Engineer: A tyrosine in one of the target's loops meets both the helices and the tail of our 91-residue minibinder. The target is a GCN5-related N-acetyltransferase from Rhizobiaceae.

Target sequence: MTALTVRRATVEDIAFLMATERLPGYERTVGRFEEQEHREQLSDPNWLYLVAEDKGFAILQGLSNRDGNLCMRRFIVAEQFRGIGSRLLPSVINAIFEQTRTHRLWLHYVCGNEPAARLYARHGFQIEGIEREAGLRPDGTRFDLINASLLRPEWAATKG

Starting binder: SDGGFDFYQALGRNFKSKTVAKILKARIKELKRKIKELGDDSDSPEARKLREELTIAKIFYRYLKRKAENDLDDVDKELVDMFFVYNYDYN

How do they fit together?

Analyst: That tyrosine is Y26. Binder helices 1 and 3 lie against the target from A15 to P24, and helix 4 sits by target Y26 and R28. Binder residues 84 to 89, running into the tail, make backbone hydrogen bonds with the target's strands and a loop. All structures and binding outcomes here are predicted rather than measured.

Engineer: What does the binder change K67N do in round one?

Analyst: K67, in helix 3, only grazes target Q80. The change is predicted to diminish binding sharply, with no reliable pose. So slight a contact doesn't explain that, though asparagine may weaken the helix. The start remains the template, the best design so far, on which each round builds.

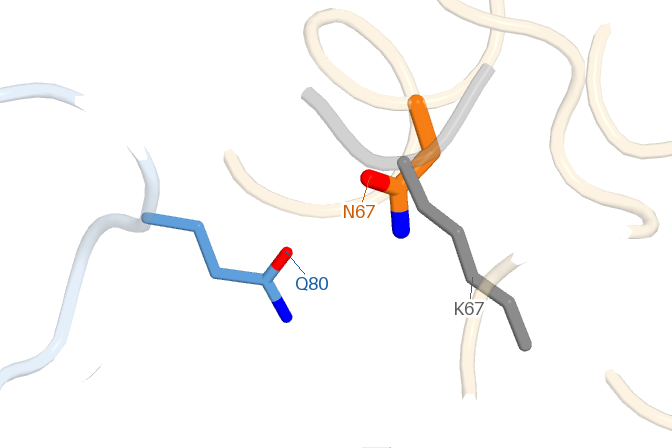
K67N near target Q80, with the old side chain gray, the new one orange and target residues blue. The close-ups each come from a single predicted structure, whose polar contacts are dashed; the discussion ignores those that don't recur across predictions.

Engineer: And F60R/L72R?

Analyst: F60 in helix 3 rests on target A19, L23 and P24, and L72, in a loop, on target F81. Predicted binding is greatly diminished, and the binder has no convincing placement. Charges probably suit these nonpolar patches poorly, but neither change can be blamed alone.

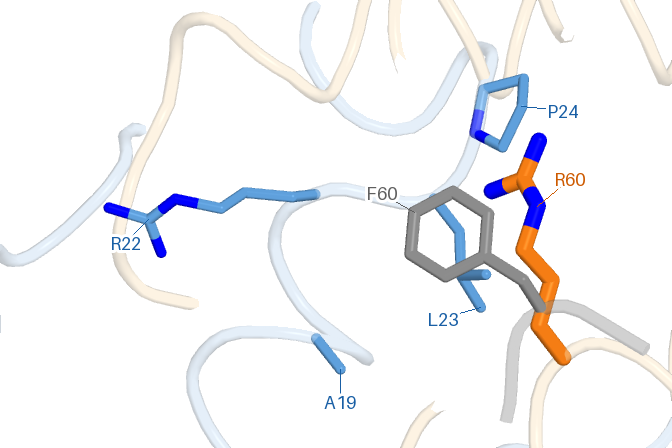
F60R, laid onto the template's pose, with target A19, R22, L23 and P24.

Engineer: What about K77G?

Analyst: K77, in helix 4, has no lasting contact with the target. Glycine is predicted to diminish binding severely, leaving the pose uncertain. Contacts offer no explanation, but glycine's flexibility may loosen the helix leading into the tail.

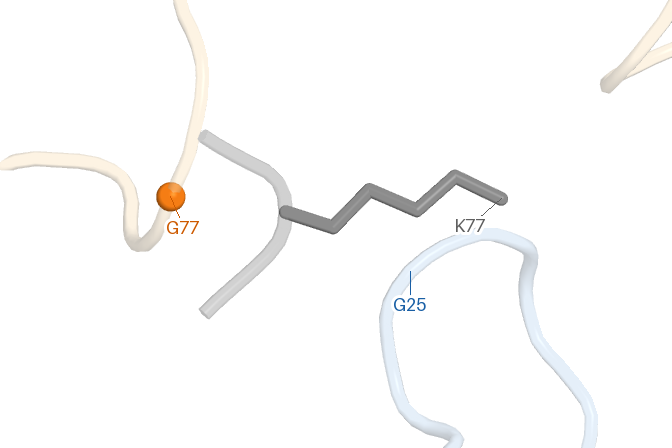
K77G with target G25.

Engineer: How does R62N/R66V fare?

Analyst: Both are in helix 3. R62 brushes target D54 and E79, while R66 lies against target Q80 and the similarly charged R82. The pair is predicted to diminish binding greatly, and no dependable pose emerges. Both replacements favor helices less than arginine does, which may contribute, but their effects can't be separated.

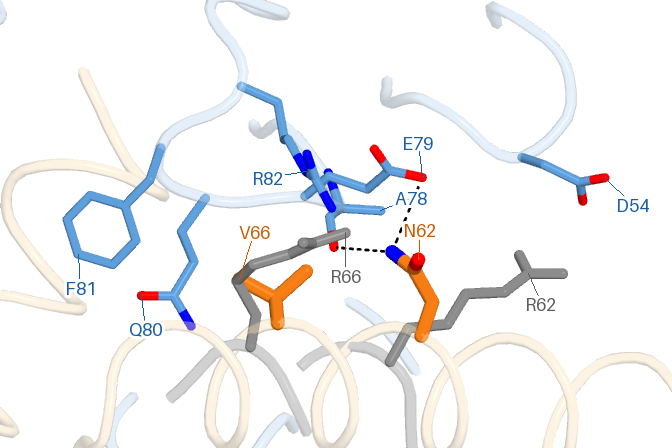
R62N/R66V with target D54, E79, Q80 and R82.

Engineer: What happens with M82S?

Analyst: M82, in helix 4, leans on target N113. Predicted binding is essentially unchanged. S82 makes a backbone hydrogen bond to N113, and binder V85 picks up target T29, perhaps offsetting the lost packing. The template keeps methionine.

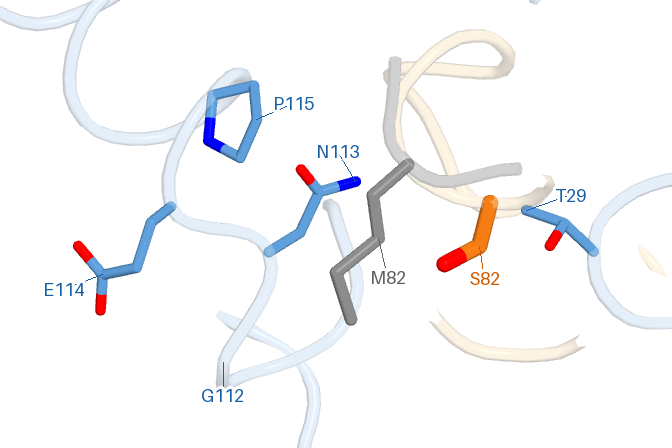
M82S with target T29, N113 and P115.

Engineer: And F83M/Y90P?

Analyst: F83 in helix 4 contacts target F81 and P115, and Y90 in the tail contacts target E27, V30 and G31. Together the changes are predicted to boost binding, so both enter the template. M83 keeps F81, while P90 only skims the target loop. Target R28 trades its salt bridge from binder E78 to D81, and binder V85 gains a backbone hydrogen bond to target N113. The segment may settle better overall, though neither change earns the credit alone.

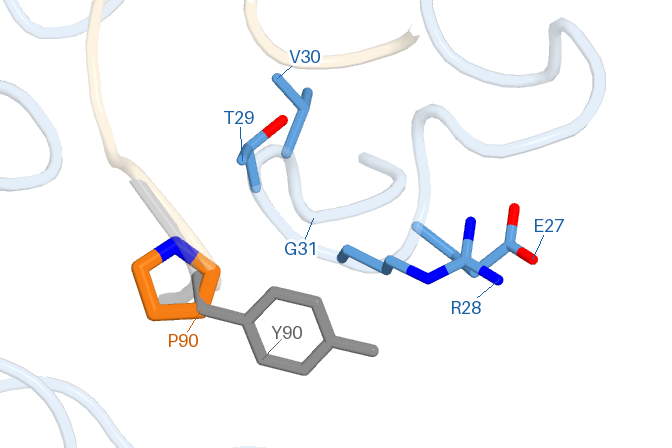
Y90P beside the target loop from E27 to G31.

Engineer: What does D81A do?

Analyst: D81, in helix 4, touches target G25 and holds that bridge to R28. Alanine is predicted to boost binding and is carried forward. A81 sits against target Y26, binder E78 regains the R28 bridge, and binder M82 reaches target V110, although the new hydrogen bond to N113 goes. A small, helix-favoring side chain probably suits the aromatic neighbor, while E78 supplies the charge.

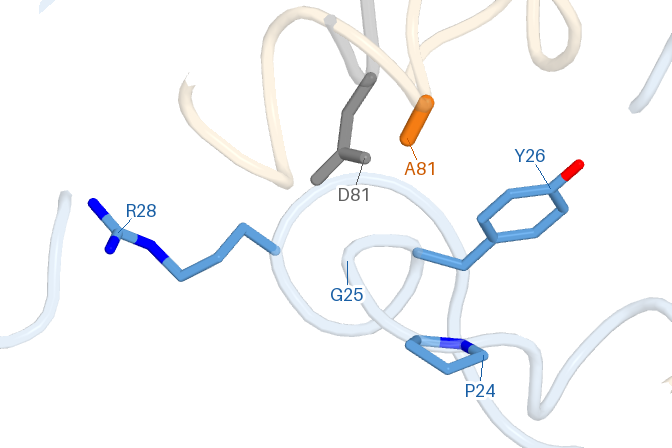
D81A with target G25, Y26 and R28.

Engineer: How about D89E?

Analyst: D89, in the tail, forms salt bridges with target R73 and R74 and pairs its backbone with target T29 and G31. Modelled binding is heavily diminished. E89 keeps the R74 bridge but loses R73 and the backbone bonds. The extra methylene probably pushes the tail out of register despite the conserved charge.

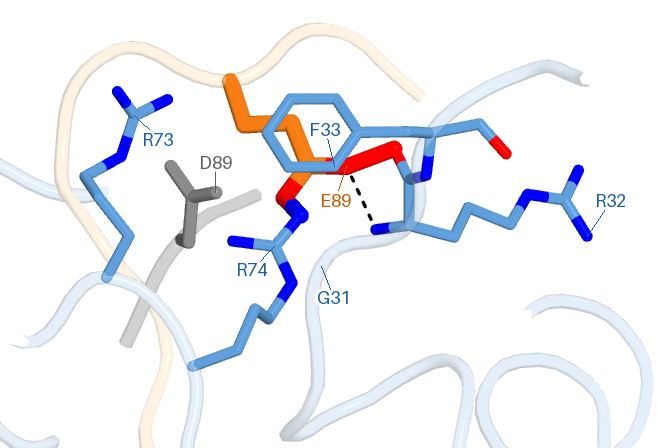
D89E, with the template laid onto the new pose, near target G31, R73 and R74.

Engineer: And R62Y/D89T?

Analyst: In this template, R62 forms a salt bridge with target E79, and D89 holds the same arginines and loop. This round is predicted to diminish binding drastically, with no trustworthy pose. Each change removes a charge that pairs with the target, so either or both could be responsible.

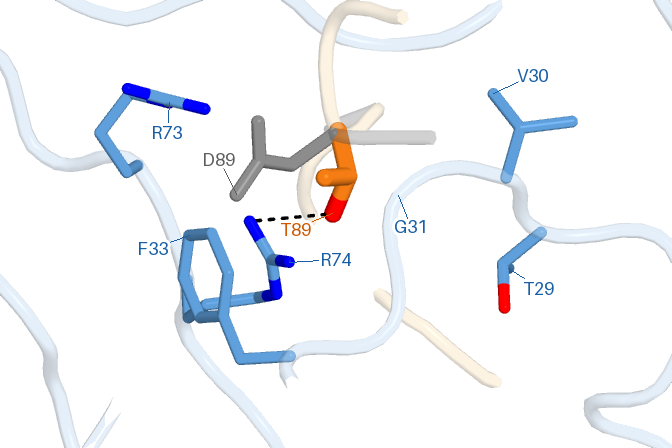
D89T with target T29, G31, R73 and R74.

Engineer: What about Q9Y, in helix 1?

Analyst: Q9 lies against target R22 and hydrogen bonds to its backbone. Tyrosine is predicted to diminish binding strongly. Y9 reaches target L23 and P24 and bonds to E27 instead, while binder M82 loses target V110. The new contacts apparently can't replace glutamine's hold on the backbone.

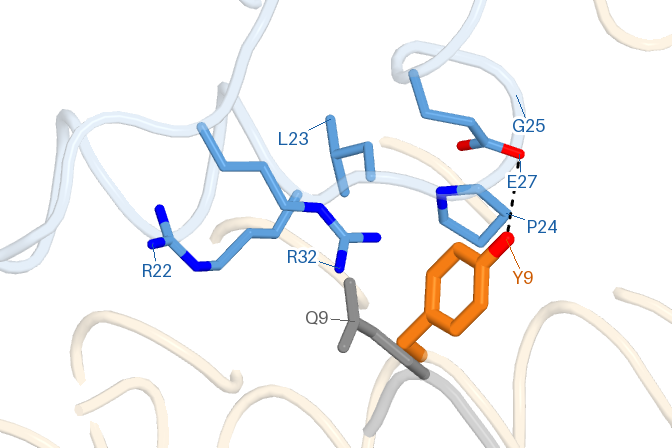
Q9Y with target R22, L23, P24 and E27.

Engineer: What comes of N87I?

Analyst: N87, in the tail, hydrogen bonds to target Y120 and the backbone of target M72. Expected binding is greatly diminished, and the pose is unresolved. Isoleucine's side chain can make neither bond, which probably leaves those polar groups without a partner.

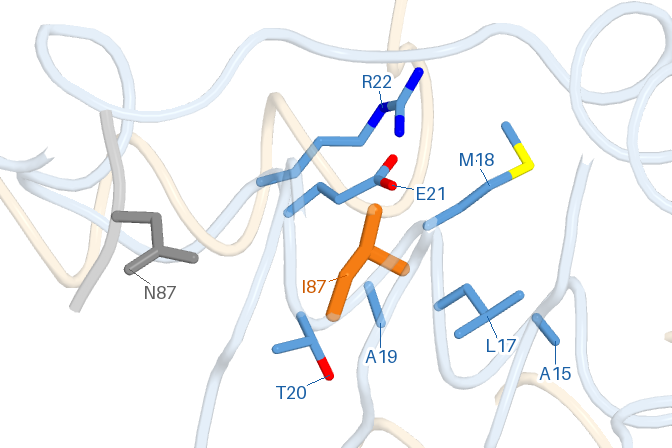
N87I, laid onto the template's pose, with target residues A15 to R22.

Engineer: And I59V?

Analyst: I59, in helix 3, sits on target F16, A19 and L23. Valine is predicted to boost binding and joins the template. V59 keeps those partners and adds target T20, while binder F60 loses target R22. The smaller side chain may let the helices nest more closely.

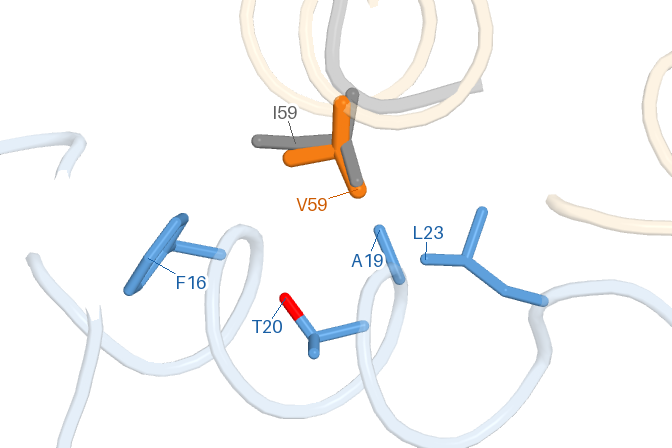
I59V with target F16, A19, T20 and L23.

Engineer: What does Y63M do, one turn along?

Analyst: Y63 covers target L23, P24 and Y26. The change is predicted to diminish binding sharply. M63 keeps L23 and reaches target Q80 but leaves P24 and Y26, and binder M83 loses its hold on Q80. A flat ring likely fits the proline and tyrosine better than a flexible chain does.

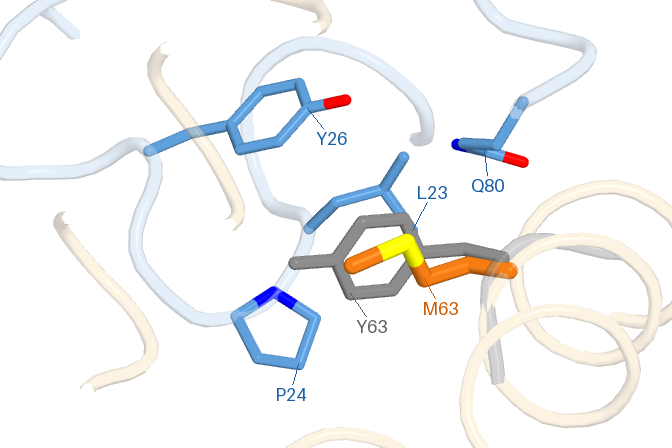
Y63M with target L23, P24, Y26 and Q80.

Engineer: How does R62H fare?

Analyst: In the current template, R62 makes its salt bridge with target D54. Histidine greatly diminishes predicted binding. H62 finds no stable partner, probably because it is shorter and mostly uncharged. The earlier asparagine and tyrosine variants fit a need for reach and charge, but only this round isolates the position.

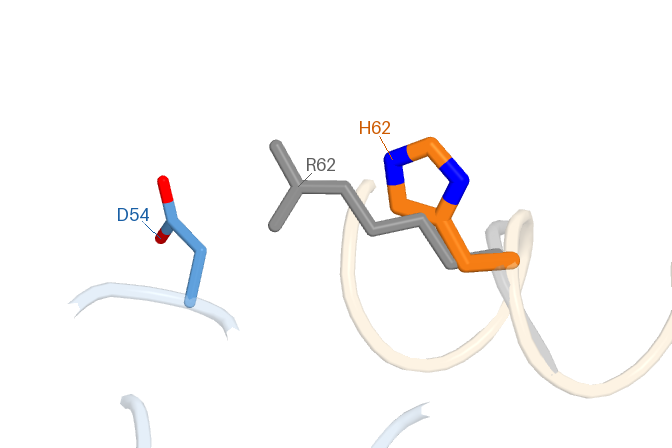
R62H with target D54.

Engineer: And R66F?

Analyst: R66 sits near the positive charge of target R82. Phenylalanine is predicted to boost binding and is kept. F66 rests on target Q80, binder R62 bonds to the backbone of target D54, and binder E78 gains a bridge to target R137. Relieving repulsion while adding a broad packing surface is a plausible reason. Valine also removed the charge, but it is smaller and came with R62N.

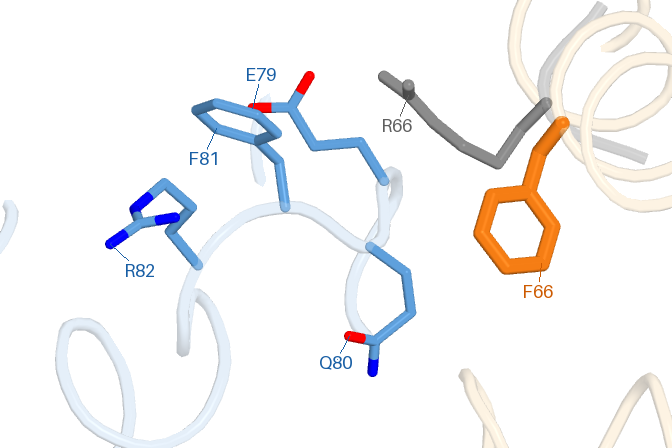
R66F with target Q80, F81 and R82.

Engineer: Which design is best overall?

Analyst: The one carrying I59V/R66F/D81A/F83M/Y90P. Together these are predicted to boost binding greatly over the start, with a confidently modelled interface.

Its sequence: SDGGFDFYQALGRNFKSKTVAKILKARIKELKRKIKELGDDSDSPEARKLREELTIAKVFYRYLKFKAENDLDDVDKELVAMMFVYNYDPN

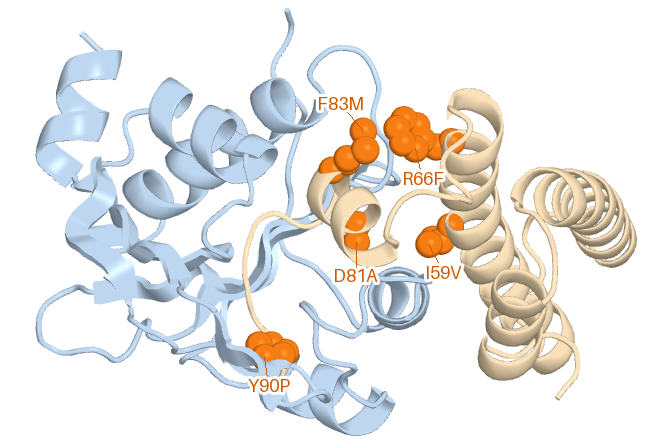
The final complex, with the target pale blue, the binder pale orange and side chains that differ from the start as orange spheres.

Engineer: So what does this target want from a binder?

Analyst: The predictions favor an extended tail that pairs its backbone with the target. Binder F84, Y86 and Y88 do so at target V77, F75 and H108 while packing their rings nearby, though no round tests them. The tail also does best with asparagine at 87 for hydrogen bonding and the short aspartate at 89 for target R73 and R74.

On the binder's helices, they favor glutamine at 9, small nonpolar residues at 59 and 81, arginine at 62, and aromatics at 63, 66 and probably 60. M83 and P90 are supported only as a pair, and position 82 tolerates serine.

They argue against charges on the nonpolar patches, a positive residue beside target R82, and a longer acid at binder position 89. They also disfavor poor helix formers at binder positions 67 and 77, even though those hardly meet the target.